# Fitting a nanobody to the strands of a DUF2690 protein

The site on this DUF2690 domain-containing protein posed a problem of mixed chemistry. Its strands and adjoining loops set aromatic and aliphatic side chains among threonines, glycines and acids, so a binder had to cover greasy patches without stranding polar groups. Structures and binding changes alike were computed, and nothing was measured at the bench.

Target: MRPLTRKIVTLGGAAALTATGILGVASPASAATSCYAAGCNGKDPGTTVCQNDARTVATGWTGVELRYSPTCRAVWARKTNQSNGSTVNVHNTDGDYAWTSVPAWSKGWTTMVNDAGITAQAMETMDGGGVATTDWY

Starting nanobody: QVQLQESGGGLVQAGGSLRLSCAASGSVSRIYYMGWYRQAPGKQREFVAISFIKGIEYAGSVKGRFTISRDNAKNTVYLQMNSLEPEDTAVYYCNVDVDHRDYWGQGTQVTVSA

This is the structural model for those sequences.
């Protein structure tokens, strides 16, 4: 049984995703993807199944979170900011590294790095000068 | 056991430059990060810069003026400090994570005169 809505590739992202469609163009819709361990490196947890079972396994004193998906065996840094912005990163013992800036009054998160068989840590540098790391997980 | 040897501090006039070094020796199996903190008299120790295996972070107050770098063959981290200001006067401490254990140097004094 086919879905009633046809998916038509639109122009978006760094690489153009093109599907041959008959008649019309619809907004892109990406199904949640799965990945595992190092296969998750650089992927946005918000577009993967990894977000579905994620939990916070460590927190720094500034409130930066190390998020972990047991299914994906991958981690990312997340923060919800108040009046100050910040930069957050996640890094692991293989040297994988991901970062993002989080504006004031915003929530933000990095892409993922592998955590299968190795450990990782999140760090935050607040614009006001506060710096925290989480425990390694 | 890990020993840290800092060097490169001293007295410099405002606008000048210094290069700090910190070499790790001993049982140095896996270094996950090397970094610099500083503490001025009467103030809390504050973050300056850190180098992970990949990725570098700076405190906002030094960004654009200071550059951190590593020589992995020598287990040494450097801090190139340019455009120094009197407010940069502090004891600078090396911080190294070896196999998830934190090590700290004894510090090197940097004094920037007006």
């Amino acid at each position: 049984m086919r879905p009633l809505t046809r998916k038509i590739v639109t122009l978006g992202g760094a690489a153009a995703l093109t599907a041959t469609g008959i008649l019309g163009v619809a907004s892109p819709a990406s199904a949640a993807t799965s990945c595992y361990a190092a296969g998750c490196n650089g992927k946005d947890p918000g577009t993967t199944v990894c977000q579905n079972d994620a939990r916070t396994v460590a927190t720094g004193w500034t409130g930066v979170e190390l998020r972990y998906s047991p299914t994906c065996r991958a981690v990312w840094a997340r923060k919800t900011n108040q009046s100050n912005g910040s930069t957050v990163n996640v890094h692991n013992t293989d040297g994988d590294y991901a970062w993002t800036s989080v504006p004031a009054w915003s929530k933000g998160w990095t892409t993922m790095v592998n955590d299968a068989g190795i450990t990782a840590q999140a760090m935050e540098t607040m614009d006001g000068g506060g710096v925290a790391t989480t425990d390694w997980y | 056991q890990v020993q840290l040897q800092e060097s490169g501090g001293g007295l410099v006039q405002a606008g000048g430059s210094l290069r700090l070094s910190c070499a790790a020796s001993g049982s140095v199996s896996r270094i996950y990060y090397m970094g610099w903190y500083r503490q001025a008299p009467g103030k809390q120790r504050e973050f300056v810069a850190i180098s992970f295996i990949k990725g570098i972070e700076y405190a906002g107050s030094v960004k654009g003026r200071f550059t951190i770098s590593r020589d992995n063959a020598k287990n040494t981290v450097y801090l190139q400090m340019n455009s120094l200001e009197p407010e940069d006067t502090a004891v600078y401490y090396c911080n190294v994570d070896v196999d998830h254990r934190d090590y700290w140097g004894q510090g090197t004094q940097v004094t920037v005169s007006a």

Residues were numbered sequentially along each chain, without an antibody scheme. Each mutant was made from and compared with the reference, the best design up to that point.

## Y32F+I53M

The binder's Tyr32, in CDR1, lay against target Thr93 and Trp136, and its Ile53, in CDR2, against target Gly95. In the prediction, this mutant seemed to bind less strongly than the reference. Phe32 kept both partners and Met53 added target Thr93, so the contacts did not explain the loss.

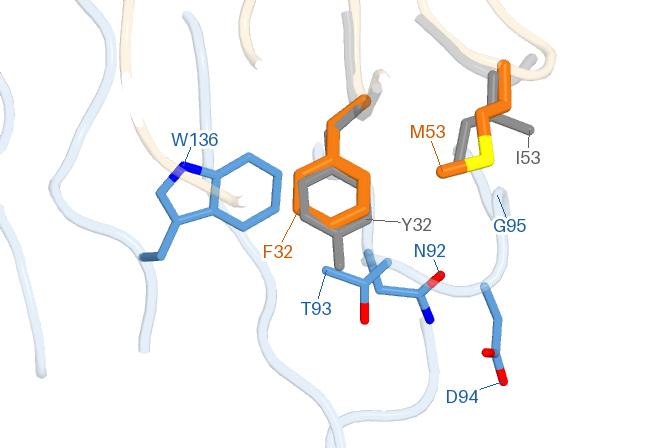
Y32F+I53M near target Thr93, Gly95 and Trp136, with old side chains gray, new ones orange and target residues blue. Only one of the repeated predictions is pictured each time, with dashes for its possible hydrogen bonds; only those that persist from model to model count as bonds in the text.

## Y33F+F52L

Binder Tyr33 (CDR1) touched target Trp136, while binder Phe52 (CDR2) covered target Asn89, His91, Tyr97 and Met123. As modelled, the pair left the nanobody far worse at binding. No reliable pose emerged. Leucine may have been a poor substitute for a broad ring, though the lost hydroxyl could also have mattered.

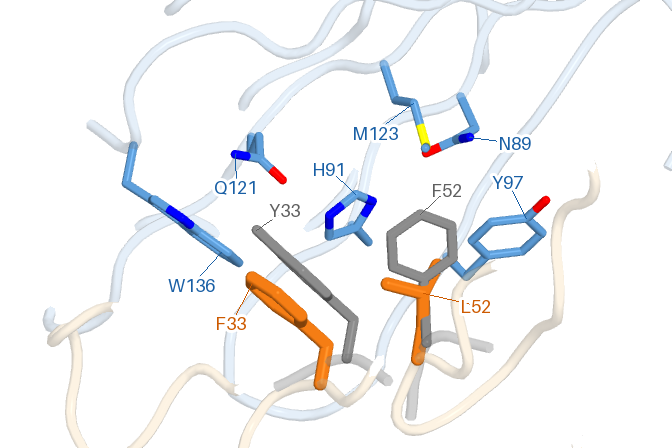
Y33F+F52L near target His91, Tyr97, Met123 and Trp136.

## K54F

Lys54, in CDR2, rested on target Gly95. Phenylalanine rendered the nanobody a far weaker predicted binder. Its placement became uncertain, perhaps because a rigid, uncharged ring suited the neighborhood of target Asp94 and Asp96 poorly.

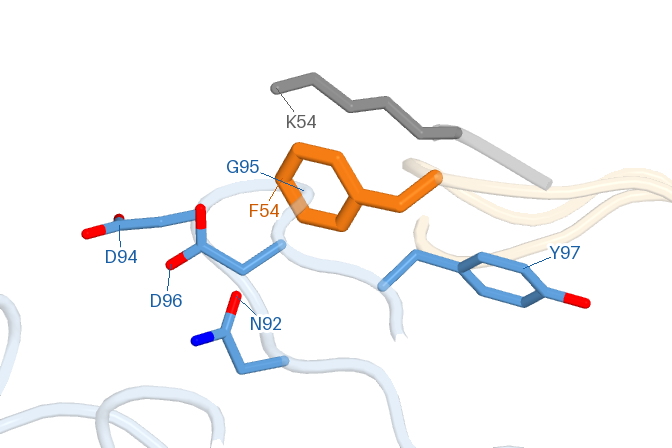
K54F overlaid on the reference pose, near target Asp94, Gly95 and Asp96.

## Y32D+G55Q

Binder Tyr32 leaned on target Thr93 and Trp136, whereas Gly55 in CDR2 only grazed target Tyr97. With both replacements in place, expected binding was far worse. The complex was not convincingly modelled. Either trading a ring for a charge or losing glycine's flexibility could have been responsible.

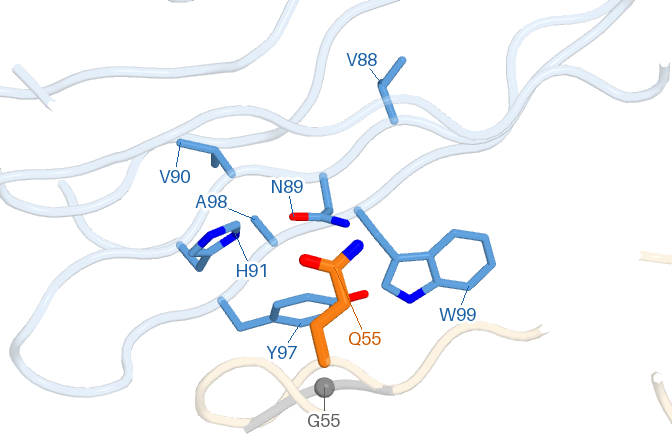
G55Q overlaid on the reference pose, near target Tyr97.

## E57A

Glu57, in CDR2, hydrogen-bonded to target Asn89 and Tyr97. With alanine there, computed binding went down sharply. No dependable pose remained, suggesting that the carboxylate's hydrogen bonds, which a methyl group cannot make, had anchored the loop.

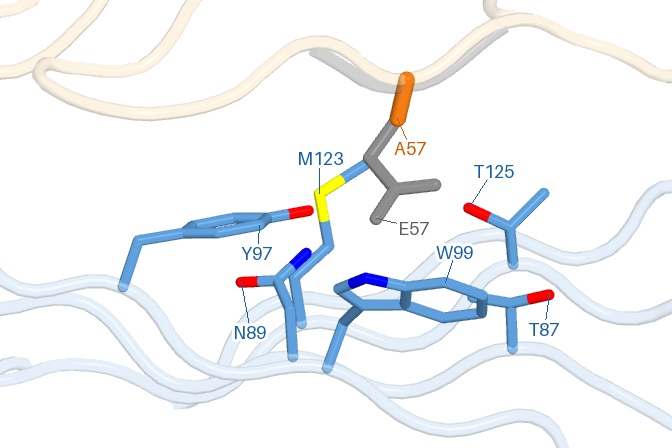
E57A overlaid on the reference pose, near target Asn89 and Tyr97.

## E57S+H100Y

This mutant replaced the same glutamate along with His100 in CDR3, which hydrogen-bonded to target Thr119 and Trp136 and lay against the latter. The pair strongly disfavored predicted binding. The pose was unresolved. Serine was probably too short to stand in for glutamate, which left the tyrosine's own effect unknown.

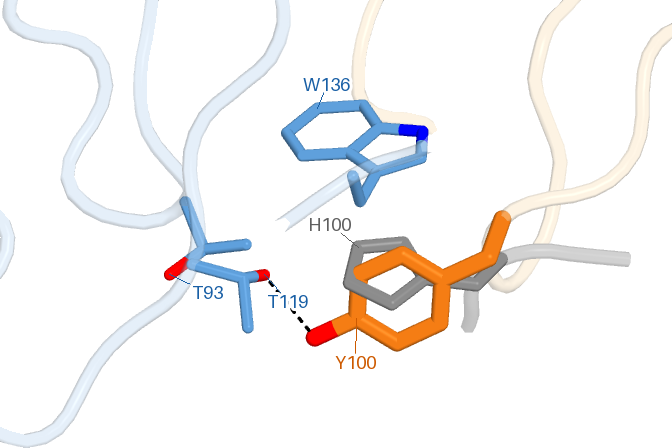
H100Y near target Thr119 and Trp136.

## F52S+K54H

Binder Phe52 covered the patch around target His91 and Tyr97, and binder Lys54 met target Gly95. The modelled mutant seemed to bind far less strongly than the reference. It could not be placed reliably, plausibly because it gave up both a broad nonpolar surface and a dependable positive charge.

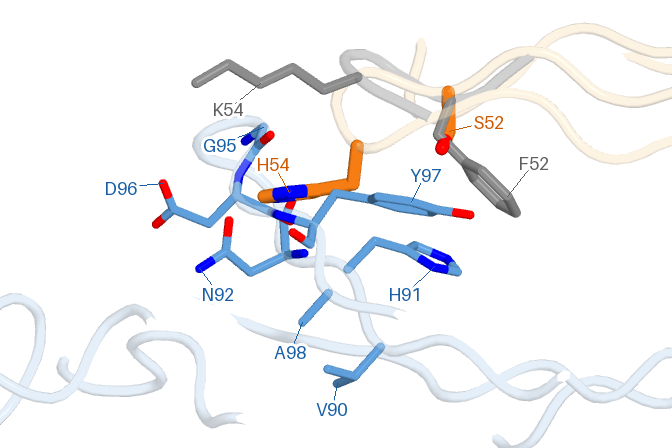
F52S+K54H overlaid on the reference pose, near target His91, Gly95 and Tyr97.

## Y32F+I53D

The binder's Tyr32 touched target Thr93 and Trp136, and its Ile53 touched target Gly95. In the model, these replacements left binding far worse. No trustworthy pose was found. Since Y32F had been less damaging alongside methionine, suspicion fell on Asp53, a negative charge near an acidic stretch of the target.

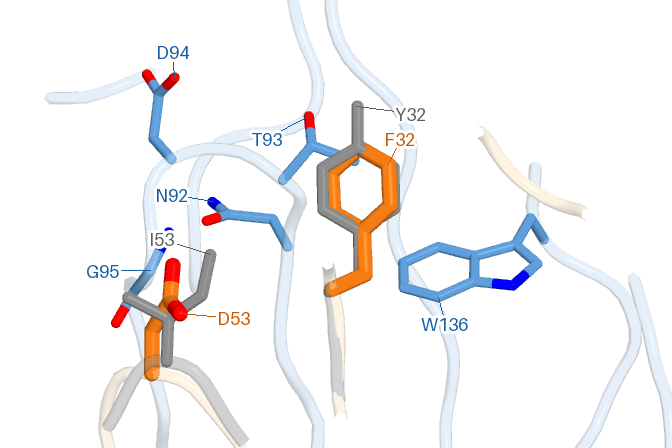
Y32F+I53D overlaid on the reference pose, near target Asp94, Gly95 and Trp136.

## Y32A+F52T

Two binder rings were replaced: Tyr32, on target Thr93 and Trp136, and Phe52, on the patch around target His91. This rendered the nanobody far less potent in the prediction. Its position was undefined, and the small side chains presumably could not fill the vacated space.

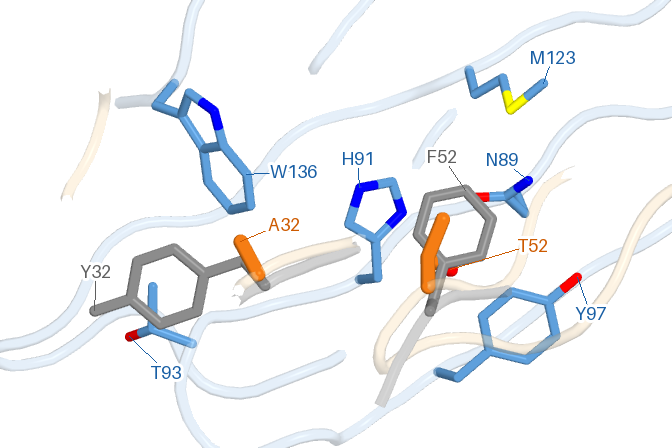
Y32A+F52T overlaid on the reference pose, near target His91, Tyr97 and Trp136.

## Y32M+Y33M

Both CDR1 tyrosines touched target Trp136, and the first also reached target Thr93. With two methionines in place, the nanobody was expected to bind far worse. There was no credible pose to inspect, but flexible chains may have supported the target's indole less well than rings did.

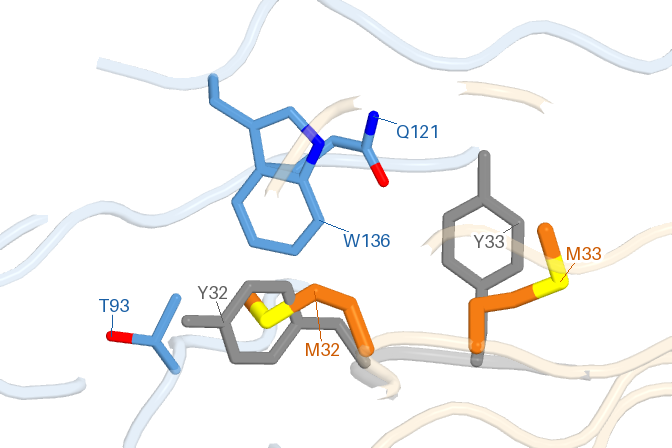
Y32M+Y33M overlaid on the reference pose, near target Thr93 and Trp136.

## K54W

Binder Lys54, against target Gly95, became tryptophan. Predicted binding fell steeply. As with phenylalanine, no firm pose emerged, again suggesting that this position preferred a flexible cation to a ring.

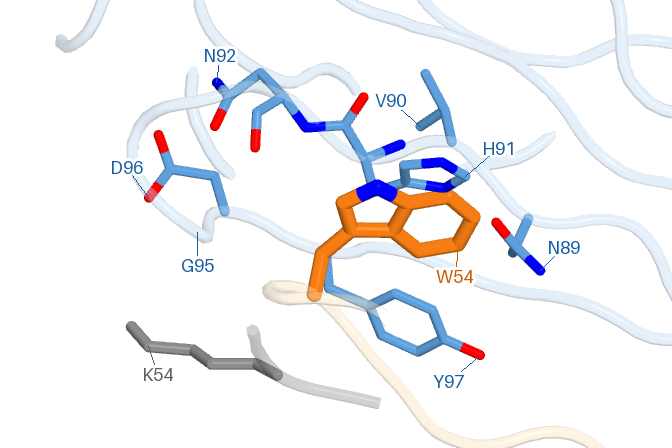
K54W overlaid on the reference pose, near target Gly95, Asp96 and Tyr97.

## I50L+D97Q

Ile50 in CDR2 touched target Met123, and Asp97 in CDR3 hydrogen-bonded to target Trp136. Together the replacements disfavored computed binding. Leu50 kept its partner, while Gln97 kept the hydrogen bond and also pressed against the indole. Binder Lys54 gained a salt bridge to target Asp96, but binder Tyr33 lost target Trp136. The longer glutamine may have displaced that tyrosine, although neither replacement was isolated.

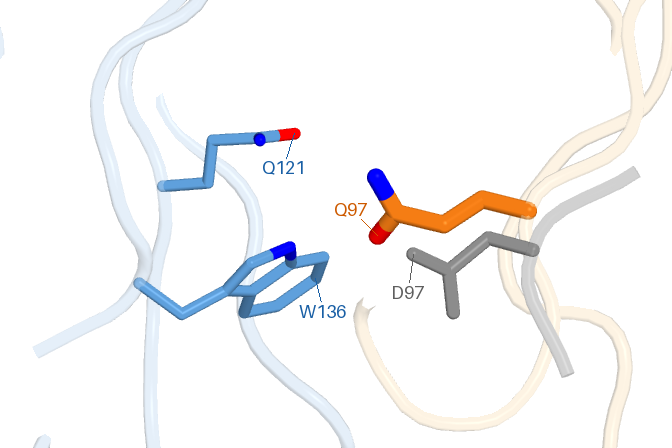
D97Q near target Gln121 and Trp136.

## K54R+I56T

In CDR2, Lys54 rested on target Gly95 and Ile56 just brushed target Tyr97. The modelled mutant seemed to bind more strongly, and it replaced the starting design as the reference. Arg54 stayed against target Gly95, hydrogen-bonded to its backbone and formed a salt bridge with target Asp96, while binder Thr56 remained marginal. A guanidinium group can serve several acceptors at once, which offered a plausible explanation, but the gain belonged to the pair.

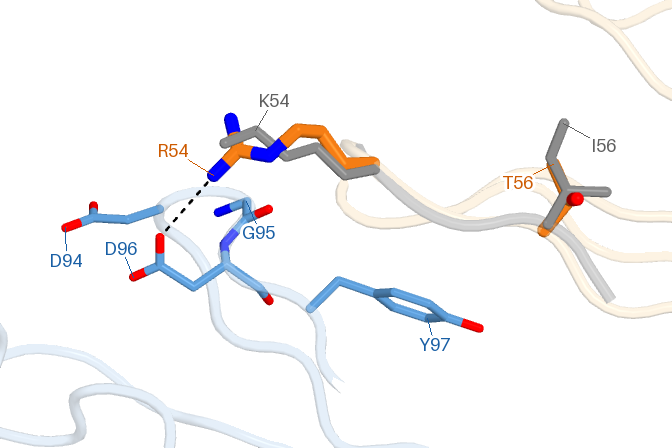
K54R+I56T near target Gly95, Asp96 and Tyr97.

## D97N

Binder Asp97, hydrogen-bonded to target Trp136, became its neutral amide. In the model, this appeared to leave the nanobody better at binding, and it was carried forward. Asn97 scarcely touched the tryptophan. Elsewhere, binder Arg30 gained a hydrogen bond to the backbone of target Thr93, and binder Glu57 lost a contact with target Met123. Shedding the charge without adding glutamine's length may have let the loops settle better.

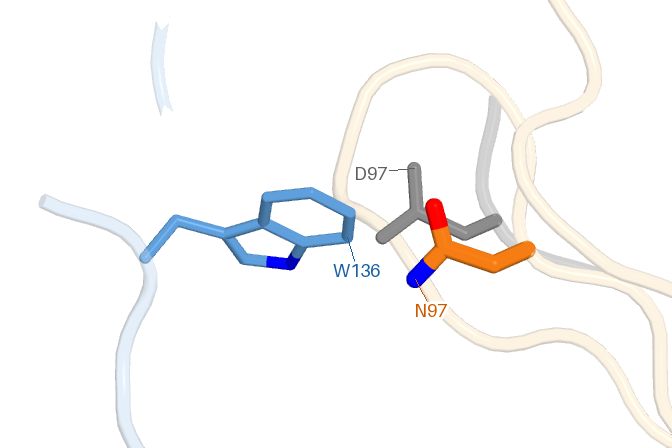
D97N near target Trp136.

## I53P+E57A

In this reference, binder Ile53 touched target Gly95, and binder Glu57 lay along target Tyr97 and hydrogen-bonded to it. The replacements rendered predicted binding far weaker. Pro53 kept its contact, but Ala57 had no stable partner. That agreed with E57A alone, though proline may have added strain.

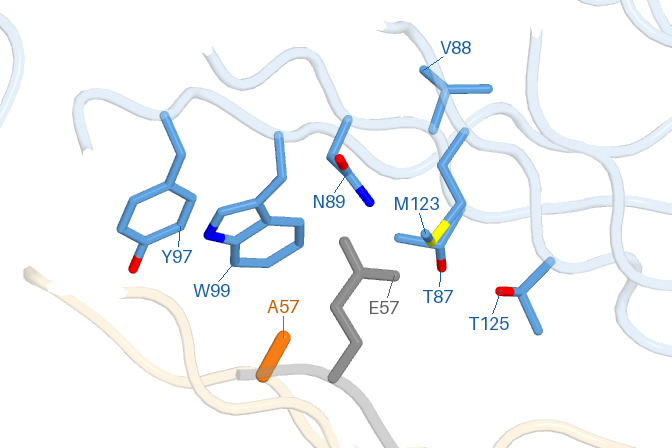
E57A near target Asn89, Tyr97 and Thr125.

## Y32H+I50L

Binder Tyr32 still met target Thr93 and Trp136, and binder Ile50 met target Met123. With both replaced, the nanobody was expected to bind better, and it became the reference. His32 and Leu50 kept the same partners. The new contacts lay in the framework, where Glu46 and Phe47 closed onto target Gly129, the latter with a hydrogen bond between backbones. A small shift in seating seemed likely, but I50L had also appeared in a losing pair, and neither replacement could be credited alone.

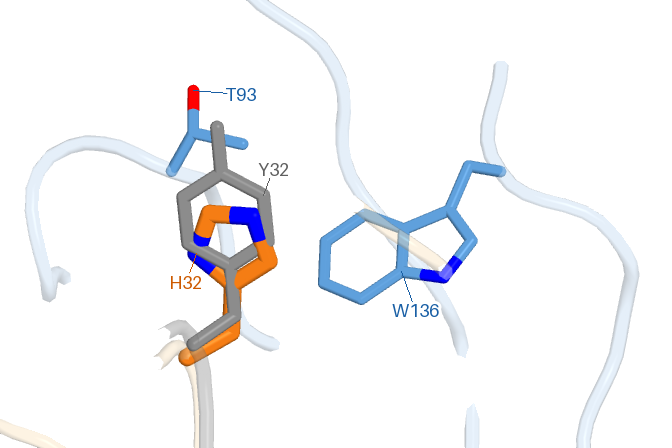
Y32H near target Thr93 and Trp136.

## Y33N+E57L

Binder Tyr33 now lay on target His91 and Met123, while binder Glu57 hydrogen-bonded to target Asn89, Tyr97 and Thr125. Replacing both strongly disfavored modelled binding. No reliable pose remained. Leucine's inability to make those bonds was a likely cause, possibly compounded by the missing ring.

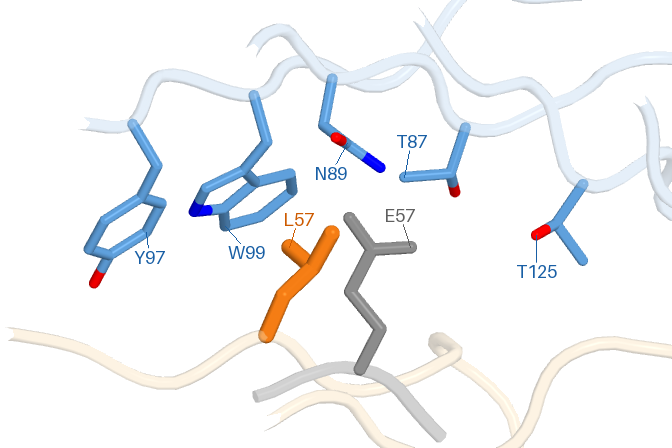
E57L near target Asn89, Tyr97 and Thr125.

## Y32H+I50L+K54R+I56T+D97N

The best design carried these five replacements and was predicted to bind far better than the start, with a confidently modelled interface.

Final nanobody: QVQLQESGGGLVQAGGSLRLSCAASGSVSRIHYMGWYRQAPGKQREFVALSFIRGTEYAGSVKGRFTISRDNAKNTVYLQMNSLEPEDTAVYYCNVNVDHRDYWGQGTQVTVSA

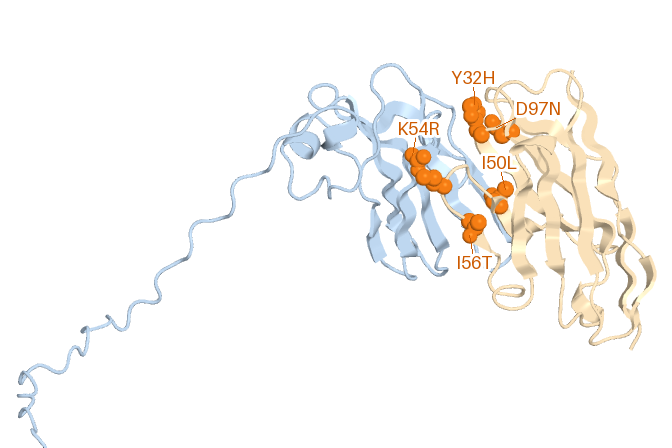
The whole final complex, with the target pale blue, the binder pale orange and side chains that differ from the start as orange spheres.

## What this target wanted from a binder

The predictions favored an interface built around CDR2, with Glu57 hydrogen-bonding to target Asn89, Tyr97 and Thr125, the Phe52 ring covering target His91, Tyr97 and Met123, and a flexible cation at binder position 54 beside target Asp96. Aliphatic side chains at binder positions 50 and 53 met target Met123 and Gly95, respectively.

Around that core, the favored binder kept rings at positions 32 and 100 against target Trp136, a tyrosine at 33 against target His91 and Met123, and a short neutral amide at 97. Its framework Tyr37, Glu46 and Phe47 covered the region of target Gly129 and Val131, though they were never varied.

The predictions argued most directly against removing the binder's Glu57 carboxylate or putting an aromatic residue at position 54. Shrinking Phe52, removing the CDR1 rings and placing an acid at position 53 also looked best avoided, on the weaker evidence of paired replacements.